# Antibody variants against a Blautia HPr protein

The target was a PTS HPr component family protein from Blautia.

Target sequence: MCERTVRFSEINEIKEFVSAACRCKFDIDVVSGRIVIDAKSILGMLSLNWDEELRVVYEEQDPQFENVLQKYMTS

Starting Fv, with VH and VL each numbered sequentially: VH: QITLKESGPTLVKPTQTLTLTCTVSGFSLTDYGVNWIRQPPGKALEWLGVILKNDLKVYNAAFMSRLTITKDNSKNQVVLTMNNMDPVDTATYYCARNLSISSFDEFAYWGQGTLVTVSS VL: DIQMTQSPSSLSASVGDRVTITCKASQDIYDPVAWYQQKPGKAPKLLIYDASTRATGVPDRFSGSGYGTDFTFTISSLQPEDIATYFCQQEYDFPLTFGQGTKLEIK

A model of the two together, with the target as the first chain:
Amino acid sequence: MCERTVRFSEINEIKEFVSAACRCKFDIDVVSGRIVIDAKSILGMLSLNWDEELRVVYEEQDPQFENVLQKYMTS
Amino acid sequence: QITLKESGPTLVKPTQTLTLTCTVSGFSLTDYGVNWIRQPPGKALEWLGVILKNDLKVYNAAFMSRLTITKDNSKNQVVLTMNNMDPVDTATYYCARNLSISSFDEFAYWGQGTLVTVSS
Amino acid sequence: DIQMTQSPSSLSASVGDRVTITCKASQDIYDPVAWYQQKPGKAPKLLIYDASTRATGVPDRFSGSGYGTDFTFTISSLQPEDIATYFCQQEYDFPLTFGQGTKLEIK
């Protein structure tokens, strides 16, 4: 299990993230407080409070997905 | 019980503005978004757009120039406004909600639909 | 926009037959599609989401599969009440788009 903290500031960032998540064959979850959203769901991801830090939880490391995560990671 | 119901005029003249109201029950608009989808007679469904729980709106680019979706959380109402109606816009109009808080892209709950005819 | 092309456009089968409907996306969409049933004059009913997950109350005879561009919906043993139009919906990108539908009739 891998976990990263991210923040998004606009819809296009979320679209890029979801597209990268969709290319992975493993499950990717985004946690916002008590809510867990499928990272592969564009409408689910857009419905979150993006001005907050979000936790990305996933099973495997994928280099292309990690590269997209790095763009939005917070310290 | 989760319900959605479309209401508004069933006959509109060309160039007029259509206003439809989706009244929801059994859930809060602070928890779920509402989509608008239409179906011309005998044709495929067309997704028009969505207003999400956080007030973000996403529109189908084909309709964006004449489409507005708004909501009032306290009245449990979502309003579709579509300007400059044309006979090709004749369709059954539906509002729909996603399956769950964590499944946002599948439309599990639909209103019964309202047929809007655009003719002179 | 992502086009969803269904085949066949119409289909006639006997009670008990296995029925298969396919959808093809105009590009890789990587995620499962949703499948709906629509009877005349009624709103669509969600049957399958996330490729193979049946919505609550949907009988076991309905199933879905696929990944990438090619998606399949199957009724394992057709029942008289399954007369309807069936269509897929992609959930990958805006605008969300639907297949043109497959009209299913019983012989």

All structures and outcomes here were computed, and none was confirmed by experiment.

## 1. VH V50M

With VH V50M, predicted target engagement fell far below that of the starting design, which remained the reference. Val50, in CDR-H2, had only grazed target Leu43. The longer methionine may have lacked room, but the candidate could not be placed reliably on the target, so the cause stayed uncertain.

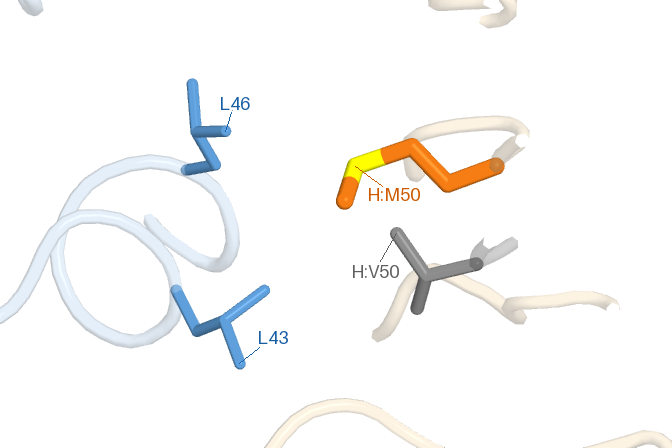
VH V50M beside target Leu43 and Leu46, with the old side chain gray, the new one orange and target residues blue. Here and below, any dashes link polar atoms that lie close in one sampled model; some don't hold up in repeat predictions, and the text doesn't count them.

## 2. VH S103R

The VH S103R variant, modelled with the target, seemed a much stronger binder and became the reference. Ser103, in CDR-H3, had lacked a consistent partner, whereas arginine lay against Asp38 on a target strand and formed a salt bridge with it. This charge pairing probably outweighed the loss of contact between VL Phe94 and target Leu43.

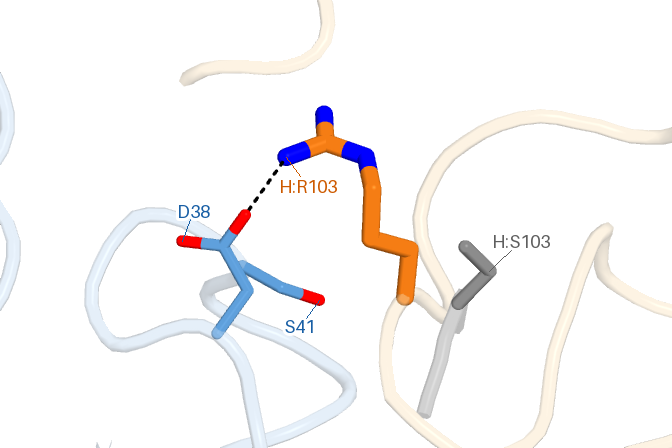
VH S103R with target Asp38 and Ser41.

## 3. VH F104G

Upon VH F104G, the complex was predicted to form more readily, and the mutation was kept. The CDR-H3 phenylalanine had rested on the target helix at Leu43, Gly44 and Ser47. Glycine gave up that packing but preserved the backbone hydrogen bond to target Ser41. Meanwhile VH Arg103 gained contact with that serine, and VH Leu56 with target Ile11. Removing the ring may have let the loop settle more comfortably.

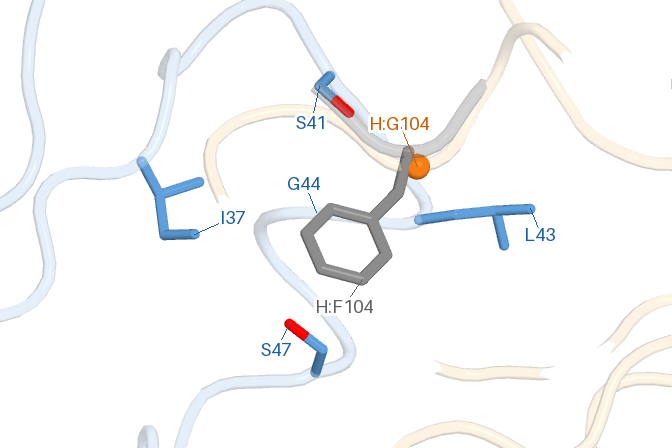
VH F104G with target Ile37, Ser41, Leu43, Gly44 and Ser47.

## 4. VH R103N

VH R103N reduced predicted engagement relative to the reference and was dropped. Asparagine formed a hydrogen bond to target Ser41, but the packing and salt bridge at target Asp38 disappeared. A short, neutral amide apparently could not replace arginine's reach and charge.

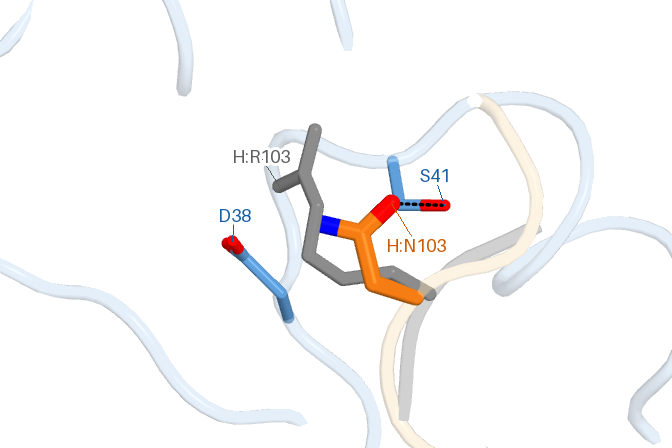
VH R103N with target Asp38 and Ser41.

## 5. VH L56Y and VL Y92W

Modelled in the complex, the candidate carrying VH L56Y and VL Y92W appeared a far weaker binder, so the reference stood. In CDR-H2, Tyr56 met target Ile11 and Leu46 as leucine had. In CDR-L3, Trp92 still covered target Ser19 and Cys22 but lost tyrosine's hydrogen bond to the serine. VL Phe94 also exchanged contact with target Lys15 for Leu43. Added bulk or the missing bond may have mattered, though neither mutation was tested alone.

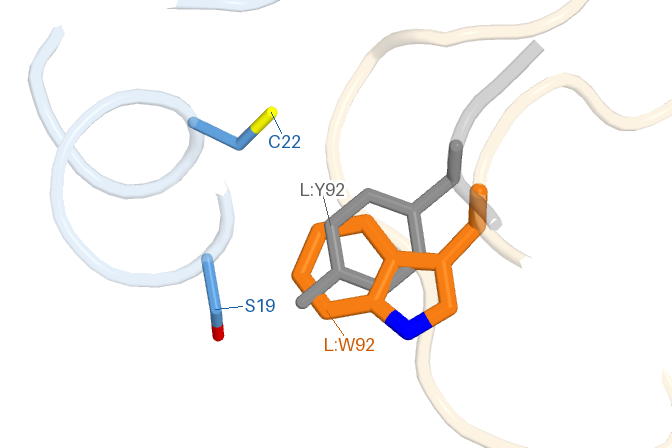
VL Y92W with target Ser19 and Cys22.

## 6. VH N98G and VL P32L

With VH N98G and VL P32L together, the complex was expected to form more readily, and both entered the reference. In CDR-L1, Leu32 packed against the helical target residue Cys22, which proline had scarcely reached. Position 98 in CDR-H3 had no stable target contact before or after, but VH Ser102 gained a hydrogen bond to the backbone of target Val36, while VH Leu56 left target Ile11. Better hydrophobic contact, a more pliable loop or both could have accounted for the gain.

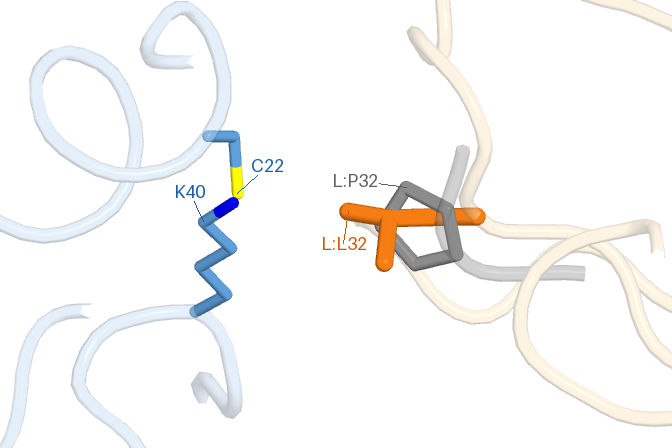
VL P32L with target Cys22 and Lys40.

## 7. VH I101W

The computed effect of VH I101W was reduced engagement, and it was not retained. Ile101, in CDR-H3, had brushed Ile35 and Ile37 on the target strand. Tryptophan made fuller contact with Ile35, but the bond from VH Ser102 to target Val36 was lost. The large ring may have disturbed the loop's alignment with the strand.

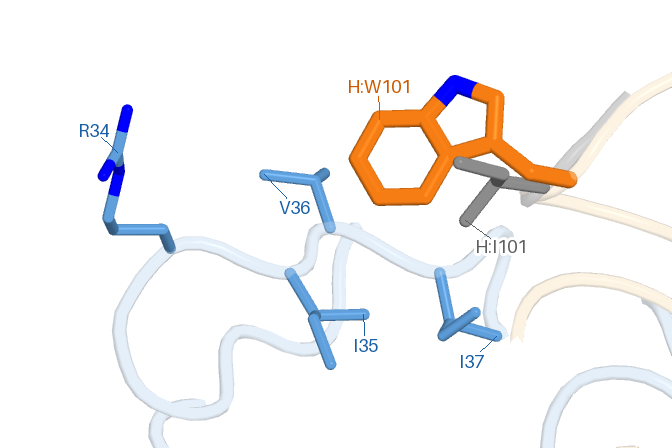
VH I101W with target Arg34, Ile35, Val36 and Ile37.

## 8. VH I101V and VH D105Y

The variant combining VH I101V and VH D105Y was modelled as a much weaker binder and set aside. Asp105, in CDR-H3, had hydrogen-bonded to target Ser41 and the backbone of Ile42 and Leu43. These lay at the start of a helix, a setting well suited to a carboxylate. Losing this arrangement was a plausible cause, but no dependable binding geometry emerged, and valine's share was unknown.

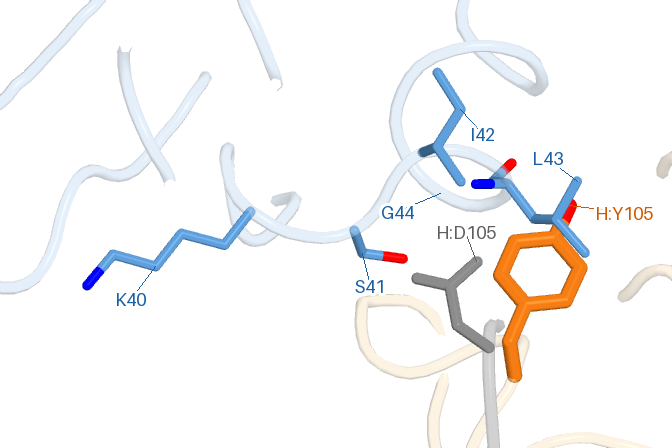
VH D105Y, overlaid on the reference pose, with target Lys40, Ser41, Ile42, Leu43 and Gly44.

## 9. VL F94L

Upon VL F94L, the complex was predicted to form about as readily, leaving the reference unchanged. Phe94, in CDR-L3, had contacted target Lys15, Ile42 and Leu46, whereas leucine contacted Ile42 and Leu43. The salt bridge from VL Asp93 to target Lys15 also disappeared. This largely nonpolar patch seemed to accept either hydrophobic side chain.

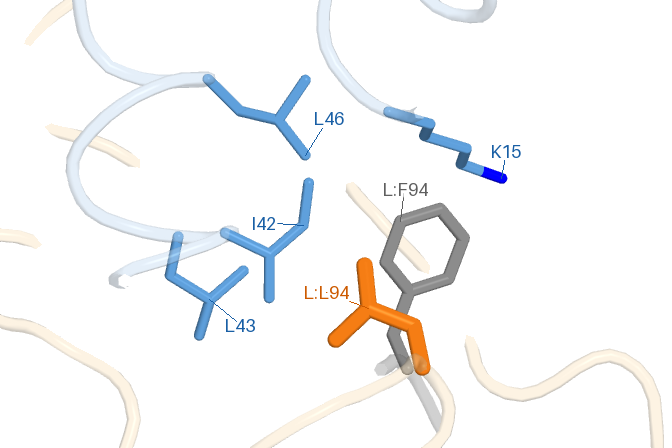
VL F94L with target Lys15, Ile42, Leu43 and Leu46.

## 10. VH R103H and VL Y30W

Together, VH R103H and VL Y30W sharply reduced predicted engagement, and neither was kept. Histidine still touched target Asp38, but a hydrogen bond replaced the salt bridge. In CDR-L1, Trp30 lay on target Cys22 and Arg23 as tyrosine had. Hydrogen bonds from VH Lys53 and Ser102 also rearranged. Since histidine is mostly neutral, the result agreed with R103N in suggesting a need for charge, although tryptophan could have contributed.

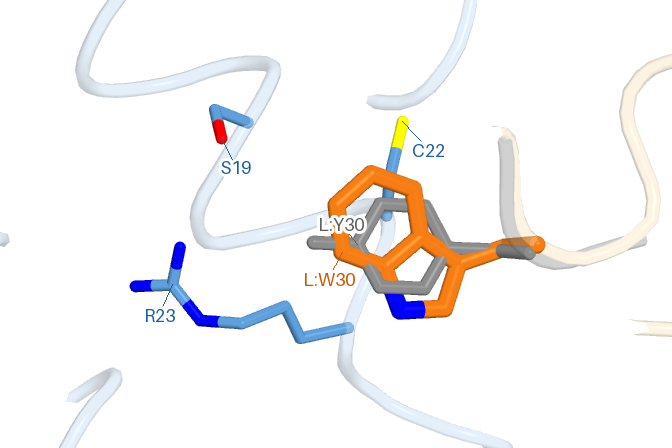
VL Y30W with target Ser19, Cys22 and Arg23.

## 11. VL Y92F

The modelled VL Y92F variant seemed little different as a binder, and tyrosine stayed. Phenylalanine preserved the packing on target Ser19 and Cys22 without the hydrogen bond, and VH Ser102 gained contact with target Ile37. The hydroxyl thus appeared dispensable, making its loss an unlikely explanation for candidate 5.

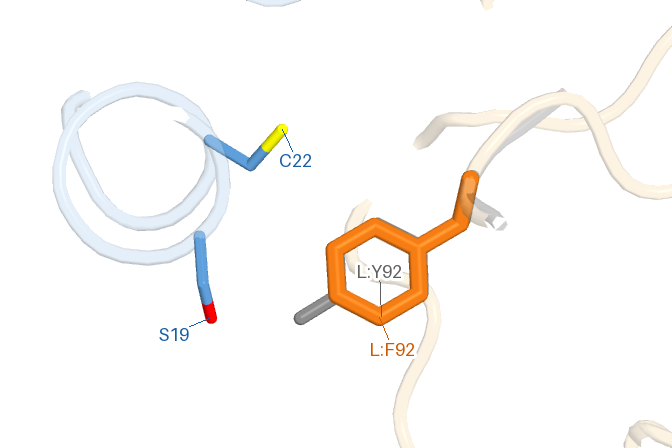
VL Y92F with target Ser19 and Cys22.

## 12. VH L56I and VH G104L

After VH L56I and VH G104L, the complex was expected to form less readily, and the pair was discarded. Ile56 kept contact with target Trp50 but lost Leu46. Leu104 added packing on target Leu43 and Gly44, yet hydrogen bonds from VH Lys53 to target Ser47 and from VH Ser102 to target Val36 vanished. This fitted a preference for glycine at 104, without separating the mutations' effects.

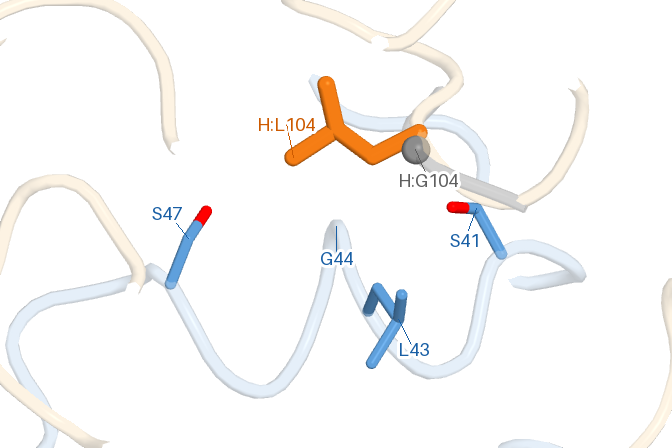
VH G104L with target Ser41, Leu43, Gly44 and Ser47.

## 13. VH L52F

VH L52F lowered computed engagement, so leucine remained. In CDR-H2, phenylalanine retained leucine's contacts with target Leu46 and Ser47 and also reached Leu43. However, VH Val50 lost its packing on target Leu43, VH Lys53 its packing on Ser47, and VH Asn54 its hydrogen bond to the Leu46 backbone. The ring apparently gained contact at its neighbours' expense.

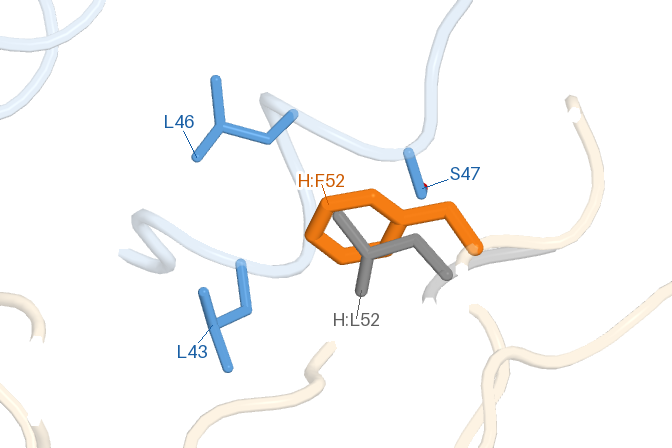
VH L52F with target Leu43, Leu46 and Ser47.

## 14. VL D93N

In the modelled complex, VL D93N appeared to bind about as well as the reference and was not adopted. Asp93, in CDR-L3, had formed a salt bridge with target Lys15, whereas asparagine only skimmed Lys15 and Ile42. VH Leu56 regained contact with target Ile11. As with F94L, losing this bridge seemed to cost little.

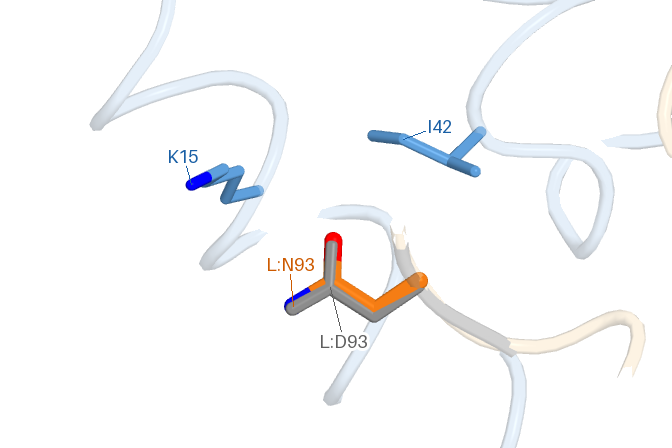
VL D93N with target Lys15 and Ile42.

## 15. VH G104D

Upon VH G104D, the complex was predicted to form far less readily, and glycine was retained. Aspartate made only glancing contact with target Ser41, Leu43 and Gly44, and the backbone bond to Ser41 was lost. So were the bonds from VH Ser102 to target Val36 and from VH Asp105 to target Ile42. A carboxylate beside VH Asp105 probably brought both crowding and repulsion.

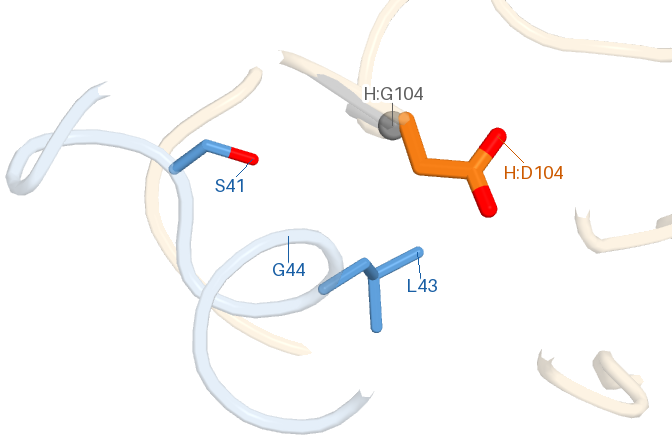
VH G104D with target Ser41, Leu43 and Gly44.

## 16. VH L56I and VH D105S

VH L56I with VH D105S reduced predicted engagement, and the reference held. Ile56 again lost target Leu46. Ser105 sat loosely by target Ser41, Ile42 and Leu43 without aspartate's hydrogen bonds. VH Ser102 also lost its bond to target Val36, and VH Arg103 its packing on target Asp38. This suggested a role for the carboxylate, though L56I was never tested alone.

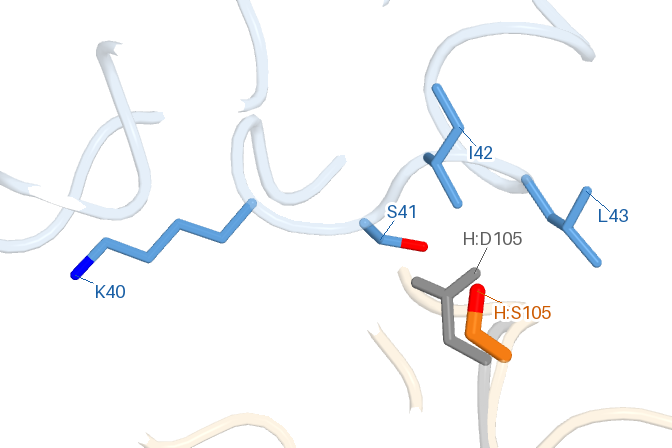
VH D105S with target Lys40, Ser41, Ile42 and Leu43.

## What the predictions favored

The best design was candidate 6, carrying VH N98G, S103R and F104G with VL P32L. Its interface was modelled with confidence, and it was predicted to bind far better than the start.

Final Fv: VH: QITLKESGPTLVKPTQTLTLTCTVSGFSLTDYGVNWIRQPPGKALEWLGVILKNDLKVYNAAFMSRLTITKDNSKNQVVLTMNNMDPVDTATYYCARGLSISRGDEFAYWGQGTLVTVSS VL: DIQMTQSPSSLSASVGDRVTITCKASQDIYDLVAWYQQKPGKAPKLLIYDASTRATGVPDRFSGSGYGTDFTFTISSLQPEDIATYFCQQEYDFPLTFGQGTKLEIK

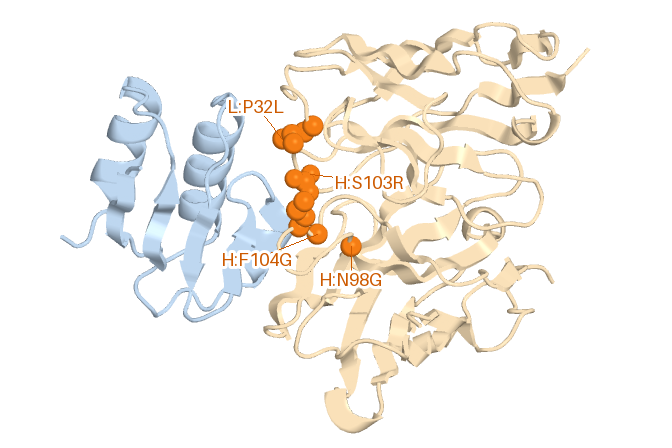
The final complex, with the target pale blue, the binder pale orange and side chains differing from the start as orange spheres.

The predictions favored a CDR-H3 fitted to the target strand and adjoining helix: a long, positive side chain at VH 103 for target Asp38, glycine at VH 104 beside target Ser41, and aspartate at VH 105 for the helix backbone, the last inferred from paired mutations. VH Gly98 and VL Leu32 were favored jointly.

Around this loop, they favored moderately sized aliphatic residues at VH 50, 52 and 56 against target Leu43, Leu46 and Trp50, and tyrosine-sized rings at VL 30 and 92 near target Cys22. VL 94 accepted phenylalanine or leucine, while the VL 92 hydroxyl and VL 93 charge appeared optional. They disfavored removing the charge at VH 103, placing an acid at VH 104, and enlarging VH 50, 52 or 101, even where a larger side chain added contact.